Reading a nanobody interface with a Fur family regulator

A glycine, with no side chain to cover its backbone, sits in a loop at the binding site of a Fur family transcriptional regulator from Sphingobacterium. Nearby, a helix presents leucine, tyrosine and acidic side chains. The binder is a 121-residue nanobody. Every structure and every effect on binding described here comes from computation, not experiment.

Target: MEHMRIALQEDIHRLLQDYCIEQQLQYSRKRHIILDQILLQKDWIDAVDLWISMKRTVSVSCIYQTLRLFVSAGIVEKKMKEDRTKLFRIAIKPD

Starting nanobody: QVQLVESGGGLVQAGGSLRLSCAASGYISSFKAMGWFRQAPGKEREGVAAMHSTVDTALYADSVKGRFTISRDKGKNTVYLQMDSLKPEDTATYYCAAMPSFSSDNPDTQWGQGTQVTVSS

Here is the predicted structure of the unmutated complex.
């Protein structure tokens, strides 16, 4: 399980690096650690709870900007609750 | 709406090769990836390979890495799955998908009709 997750993480990071190059963006260290953290989530999470799970080591603004990038790349999905809270989930799941 | 037409399935001996094709027509600009999934009788559909729509990065299931290669024709909306070193456990119906995300359970994913691949011992 953990060995396969590490290999999958490297594939997703490579895809995101290539996507950032295509979009003329930087795949920063902050974006890298945000991806690592969302890959650990088992279910939908809002940006504030993700921020807390990261011990507030990056700003909430940085998290929202990075999640938008991940959604545009197709790696993260977004949905909206009835109270208009945005939820995010990694799109690529291990079988 | 996008329409997907798969071809190239068939019966092959273990160790053999097949090449699947999937031609997409219609409106495709909202899709982030195209990919191949498979489903054997009595099993859940599983992802096999997917390719991002704008970069050449491909993702593979561990069970097919090194044996299968996904590619695309940049001049056309066609993706291919080259399947080498086929094993009986690769026997399944193979489905092409146009994907709004890399998730197989996104309800806006468009599916082809499927093409049968049978690998005999």
């Amino acid at each position: 399980m953990e060995h396969m997750r590490i290999a999958l993480q490297e594939d997703i990071h490579r895809l995101l690096q290539d996507y950032c190059i295509e979009q003329q963006l930087q795949y920063s260290r902050k974006r890298h650690i945000i991806l690592d953290q969302i890959l650990l989530q088992k279910d939908w999470i809002d940006a504030v709870d993700l921020w807390i799970s990261m011990k507030r080591t990056v700003s909430v603004s940085c998290i929202y900007q990075t999640l938008r990038l991940f959604v545009s790349a197709g790696i993260v999905e977004k949905k909206m609750k009835e109270d208009r809270t945005k939820l995010f989930r990694i799109a690529i799941k291990p079988d | 709406q996008v329409q997907l037409v798969e071809s190239g399935g068939g019966l092959v001996q273990a160790g053999g090769s097949l090449r699947l094709s999937c031609a997409a027509s219609g409106y495709i600009s909202s899709f982030k990836a195209m990919g191949w999934f498979r489903q054997a009788p009595g099993k859940e559909r599983e992802g096999v390979a997917a390719m991002h729509s704008t970069v050449d990065t491909a993702l593979y299931a561990d069970s097919v890495k090194g044996r299968f290669t996904i590619s695309r024709d940049k001049g056309k909306n066609t993706v291919y799955l080259q399947m080498d070193s086929l094993k009986p456990e690769d026997t399944a119906t193979y489905y092409c998908a146009a994907m709004p995300s890399f998730s197989s359970d996104n309800p806006d994913t468009q599916w082809g009709q499927g093409t049968q691949v049978t690998v005999s011992s």

Numbering runs sequentially along each chain, not by an antibody scheme. The nanobody's CDR2 loop lies against the target's helix around Leu15, while CDR3 meets target Gly74 and Glu77. Each variant is made from and compared with the current lead, initially the starting design.

1. What does D105P/N106Y do in CDR3? Result: Predicted affinity is much lower. Nanobody Asp105 sits near the like charge of target Glu77, to which Asn106 hydrogen-bonds. Removing the repulsion might help, but proline restricts the backbone and tyrosine replaces a compact polar partner. The variant has no reliable pose, so these are only possible causes.

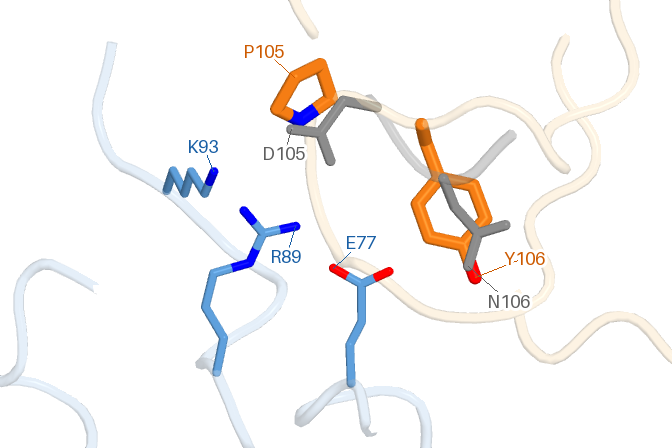
D105P/N106Y is laid onto the earlier pose near target Glu77, Arg89 and Lys93, with old side chains gray, new ones orange and target residues blue. These views use one predicted model apiece and draw its polar contacts as dashes; the description keeps to bonds found in a majority of the models.

2. How does K32F/S103M fare? Result: It is a far poorer predicted binder. Lys32 in CDR1 hydrogen-bonds to the backbone of target Ser72, and Ser103 in CDR3 to target Glu77. Neither new side chain can donate such a bond, which may be why the model cannot place the variant confidently.

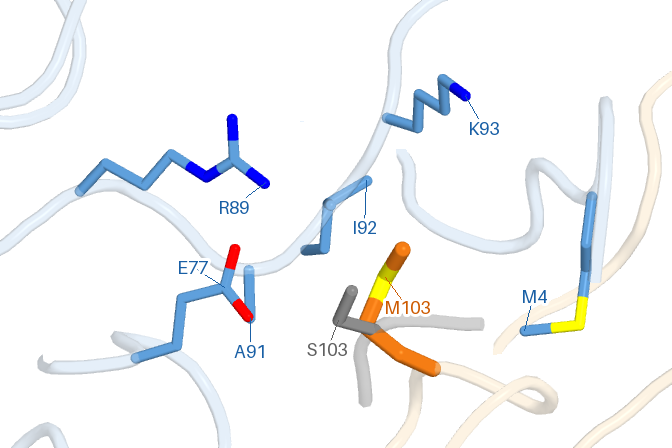
S103M is shown with target Glu77, Arg89 and Ala91.

3. What follows from L59I/F102M/S103Y/D105F? Result: The predicted effect is strongly negative, and the pose is uncertain. Leu59 in CDR2 and Phe102 in CDR3 both pack against target Leu15 and Ile92. The variant reshapes that nonpolar cluster and puts two rings near target Glu77, so no single mutation can be blamed.

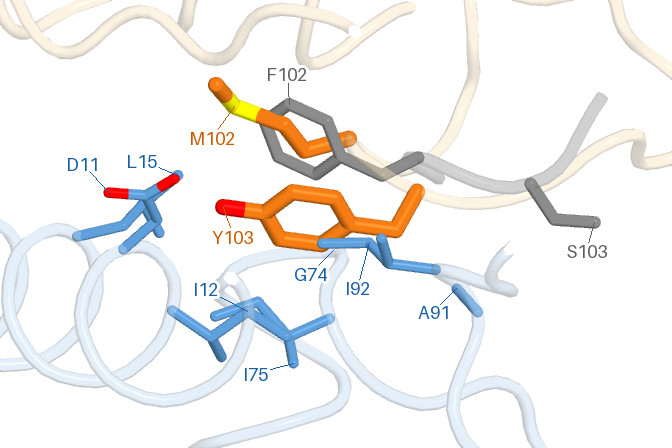
S103Y and F102M are laid onto the earlier pose near target Leu15, Gly74 and Ile92.

4. What happens with F102S? Result: This mutation is predicted to weaken binding greatly, leaving no dependable pose. Phe102 rests its ring on target Leu15 and Ile92 and forms a backbone-to-backbone hydrogen bond with target Gly74. Serine could in principle keep that bond, so the missing nonpolar bulk is the likelier cause.

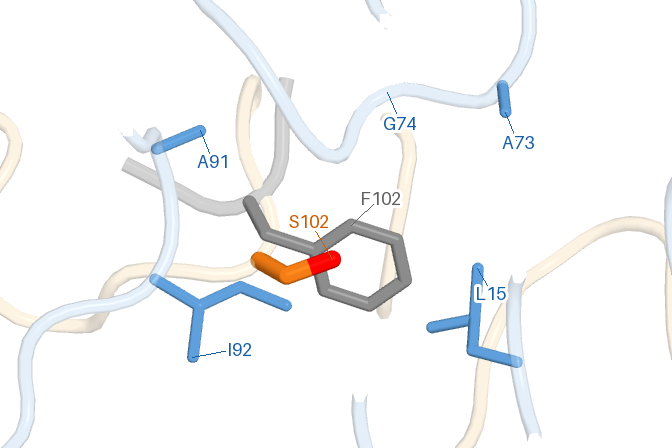
F102S is shown with target Leu15, Gly74 and Ile92.

5. How does T54W/L59R in CDR2 compare? Result: Predicted affinity is far lower, with no settled pose. Thr54 only grazes target Tyr19 and Glu22, and tryptophan needs much more room. Arginine could pair with target Asp11, but it also brings charge to where Leu59 meets target Leu15 and Ile92. Either could be responsible.

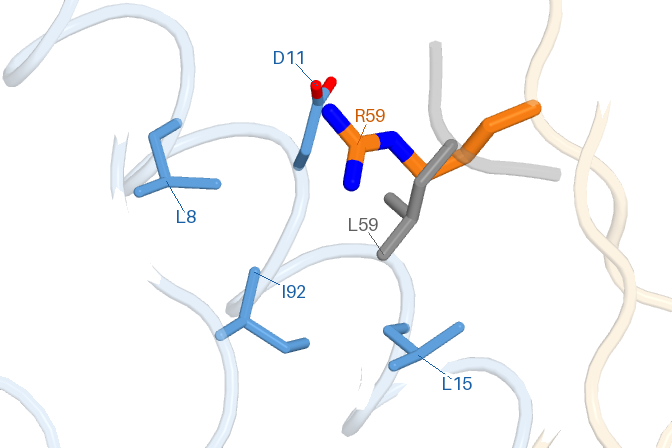
L59R is shown with target Asp11, Leu15 and Ile92.

6. What is the effect of T54F/S103I? Result: The variant is a poorer predicted binder and cannot be positioned reliably. Phenylalanine adds bulk at the edge of the helix contact, while isoleucine removes the hydroxyl that bonds to target Glu77. Their separate costs are unknown.

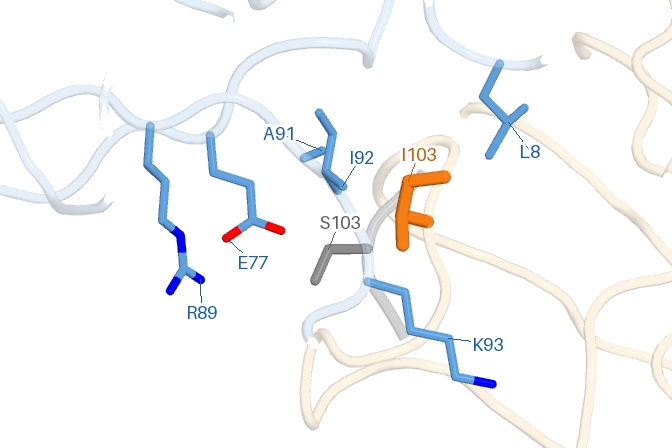
S103I is shown with target Glu77, Ala91 and Ile92.

7. What does L59N do? Result: Its predicted effect is strongly negative, and no clear pose emerges. Asparagine is close to leucine in size but polar. Since Leu59 lies against target Leu15 and Ile92 as well as Asp11, the position probably needs nonpolar character.

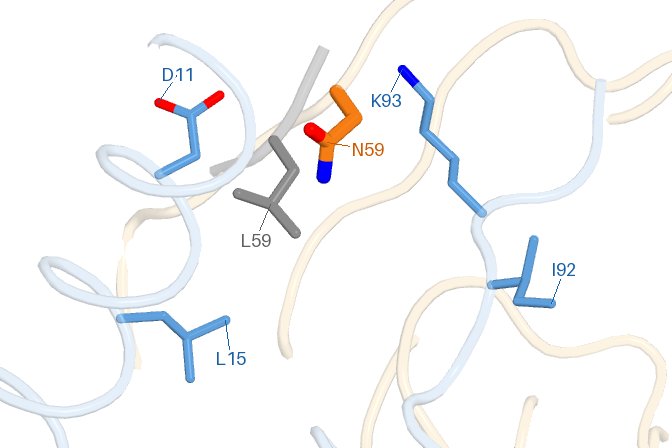
L59N is shown with target Asp11, Leu15 and Ile92.

8. How does H52Y/S101H/F102Y/N106Y fare? Result: The set is predicted to weaken binding sharply. In the current lead, His52 packs on target Tyr19 and bonds to the backbone of Ala73, Ser101 and Phe102 meet target Gly74, and Asn106 bonds to target Glu77. All four side chains grow, so crowding is plausible, but without a trustworthy pose it cannot be located.

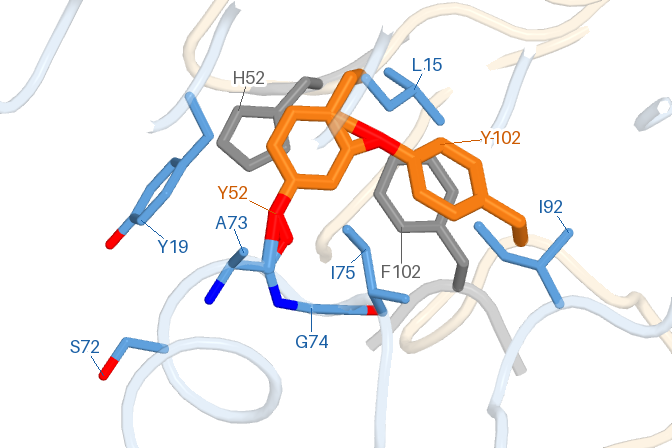
F102Y and H52Y are shown with target Leu15, Tyr19, Ala73 and Gly74.

9. What happens with F102Y alone? Result: Predicted affinity is higher, and this variant becomes the current lead. Tyr102 keeps the contacts with target Leu15 and Ile92 and the backbone bond to Gly74, and adds packing on Gly74 and Ile75. The ring appears to fit more fully, with no new hydrogen bond evident. Variant 8 therefore probably suffers from its other mutations or their combination.

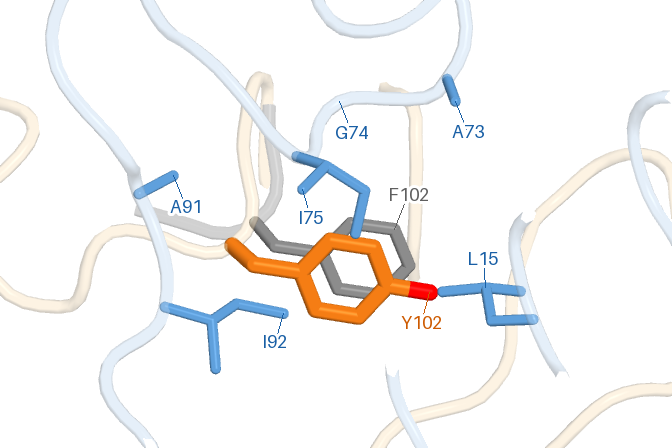
F102Y is shown with target Leu15, Gly74, Ile75 and Ile92.

10. What follows from L59K? Result: This is a much poorer predicted binder, lacking a credible pose. In the current lead, Leu59 packs on target Ile6, Ala7 and Asp11. Lysine might seem a match for the aspartate, but framework Lys65 already pairs with it, and a charge probably suits the nonpolar neighbors badly.

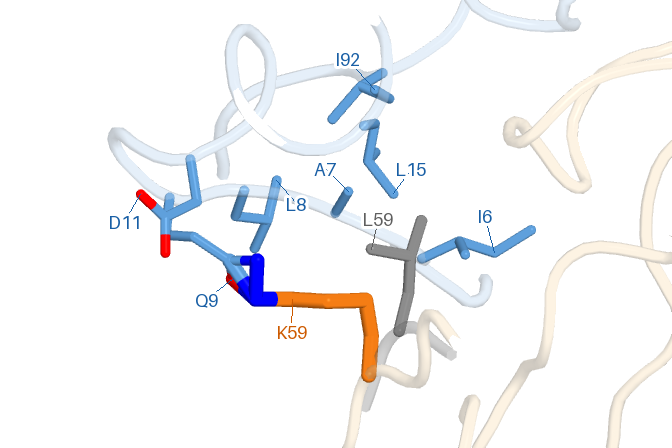
L59K is shown with target Ile6, Ala7 and Asp11.

11. How does F31Y/H52N/T54A/S103N compare? Result: The predicted effect is positive, and all four mutations are carried forward. Asn52 keeps the contact with target Leu15 and the bond to the Ala73 backbone but leaves Tyr19, against which Ala54 now packs. Asn103 retains the bond to target Glu77 and also packs on it. Position 31 makes no lasting contact either way. Elsewhere, Lys32 loses its bond to target Ser72, and Asp105 loses both its repulsion with target Glu77 and a salt bridge to Arg89. Smaller CDR2 side chains may sit better on the helix, but this variant cannot apportion the credit.

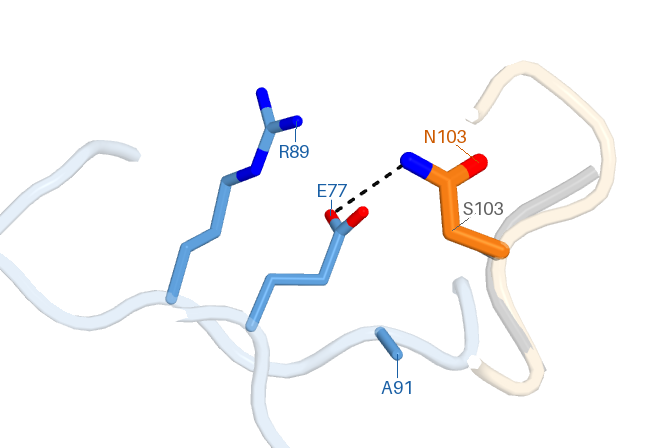
S103N is shown with target Glu77, Arg89 and Ala91.

12. What does N52H/Y102F do? Result: Predicted affinity is lower. His52 regains target Tyr19, while Phe102 loses packing on target Gly74 but keeps the backbone bond. Lys32 recovers its bond to target Ser72, and Leu59 and framework Asp62 pick up target Ile92 and Arg5, respectively. Added contacts evidently need not mean a better design.

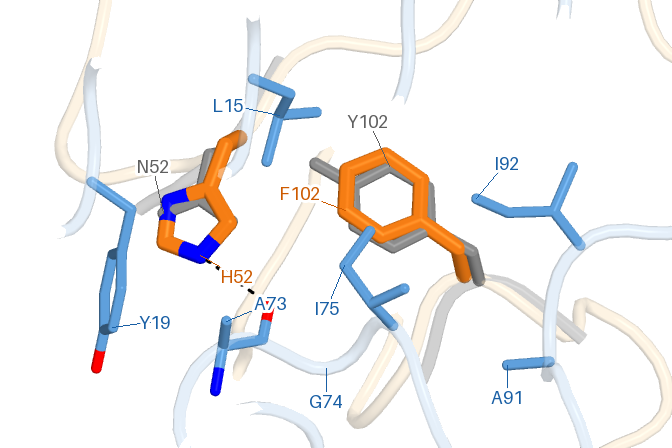
Y102F and N52H are shown with target Leu15, Tyr19, Gly74 and Ile75.

13. What is the effect of L59V/S101T? Result: The pair is predicted to strengthen binding and gives the new current lead. Leu59 touches target Asp11 at this stage, whereas Val59 packs on target Ile6, a more natural partner for a hydrocarbon. Thr101 keeps the hydrogen bond and packing that Ser101 now makes with target Glu77. Tyr102 gains target Ala91, and Asp62 gains target Ala7 while nearing the like charge of Asp95. Either mutation may drive the improvement.

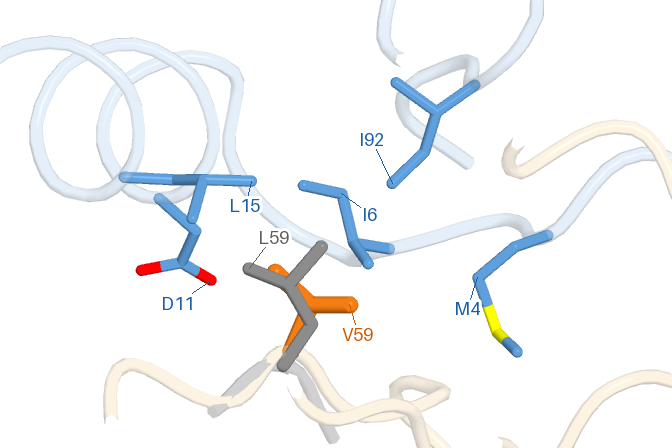
L59V is shown with target Ile6, Asp11 and Leu15.

14. How does V59L/M99L fare? Result: Predicted affinity is essentially unchanged, and the current lead stays. The pose shifts, with Leu59 touching target Asp11 instead of Ile6. Asp62 leaves target Ala7, and Thr101 loses its bond to target Glu77. Position 99 in CDR3 has no consistent contact before or after. Leucine thus seems acceptable at 59, which cautions against crediting valine alone for variant 13.

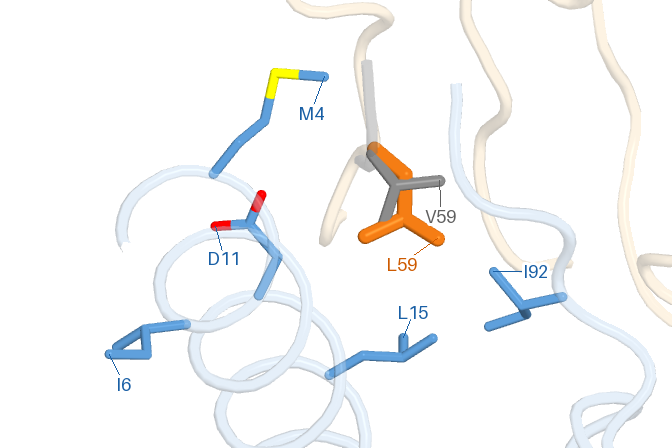
V59L is shown with target Ile6 and Asp11.

15. What follows from Y102D/S104K? Result: The predicted effect is severely negative, and the model finds no convincing pose. Aspartate puts a charge where Tyr102 packs on target Leu15, Gly74, Ile75, Ala91 and Ile92, whereas Ser104 merely brushes target Glu2. Given variant 4, loss of the ring is the likelier cause, though the lysine is not tested alone.

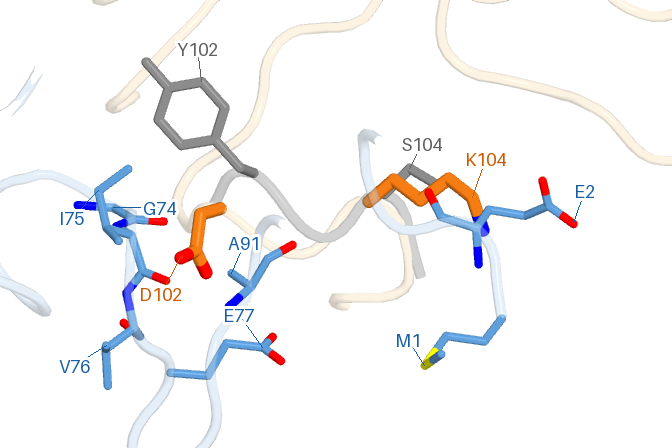
Y102D/S104K is laid onto the earlier pose near target Glu2, Gly74, Ile75 and Ala91.

16. What happens with V59T? Result: It is predicted to weaken binding greatly. Thr59 still packs on target Ile6 and also touches Asp11. However, Lys65 loses its salt bridge with target Asp11, Asp62 its contact with target Ala7, and Thr101 its bond to target Glu77. Threonine has nearly valine's shape, so swapping a methyl for a hydroxyl points to polarity as the problem.

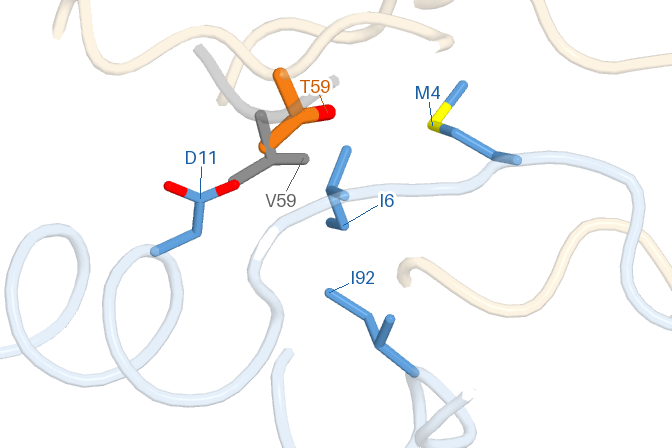
V59T is shown with target Ile6 and Asp11.

17. How does N52H alone compare? Result: The variant is a poorer predicted binder. Both side chains pack on target Leu15 and bond to the Ala73 backbone, and histidine additionally touches Tyr19. The contacts do not explain the decline, but the comparison favors asparagine and suggests that N52H contributes to the outcome of variant 12.

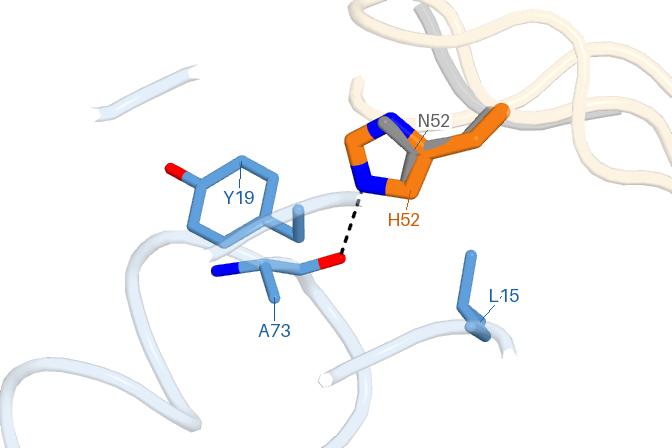
N52H is shown with target Leu15, Tyr19 and Ala73.

The best design overall is variant 13, which carries F31Y/H52N/T54A/L59V/S101T/F102Y/S103N. It is a far better predicted binder than the start, although its modelled interface is only moderately confident.

Final nanobody: QVQLVESGGGLVQAGGSLRLSCAASGYISSYKAMGWFRQAPGKEREGVAAMNSAVDTAVYADSVKGRFTISRDKGKNTVYLQMDSLKPEDTATYYCAAMPTYNSDNPDTQWGQGTQVTVSS

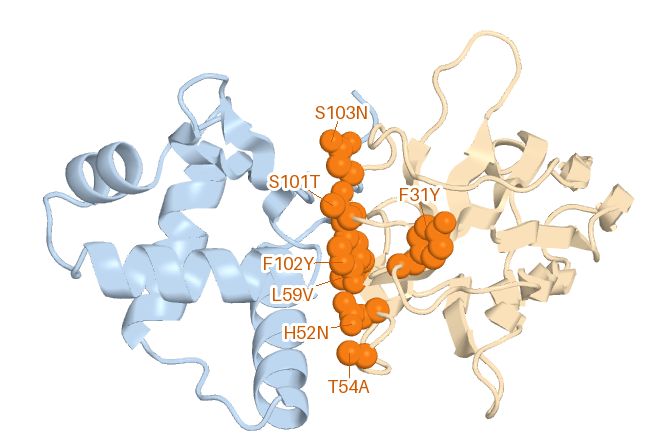
The final complex has the target in pale blue, the nanobody in pale orange and the side chains that differ from the start as orange spheres.

The predictions favor an aromatic ring at nanobody position 102, preferably tyrosine, packed among target Leu15, Ile75, Ala91 and Ile92 with its backbone bonded to Gly74. Position 59, near target Ile6, needs a nonpolar side chain such as valine or leucine. At 52, asparagine is preferred to histidine for bonding to the target's Ala73 backbone.

Around these, the best design uses compact polar side chains at 101 and 103 to engage target Glu77, and alanine at 54 against target Tyr19, though none is tested singly. It also retains Thr57's hydrogen bond to target Asp18 and Lys65's salt bridge with target Asp11.

The predictions argue most clearly against polar or charged side chains at 59 and against replacing the ring at 102 with a small polar residue. Bulky residues at 54 and large or nonpolar ones at 103 also look unfavorable, but appear only alongside other mutations.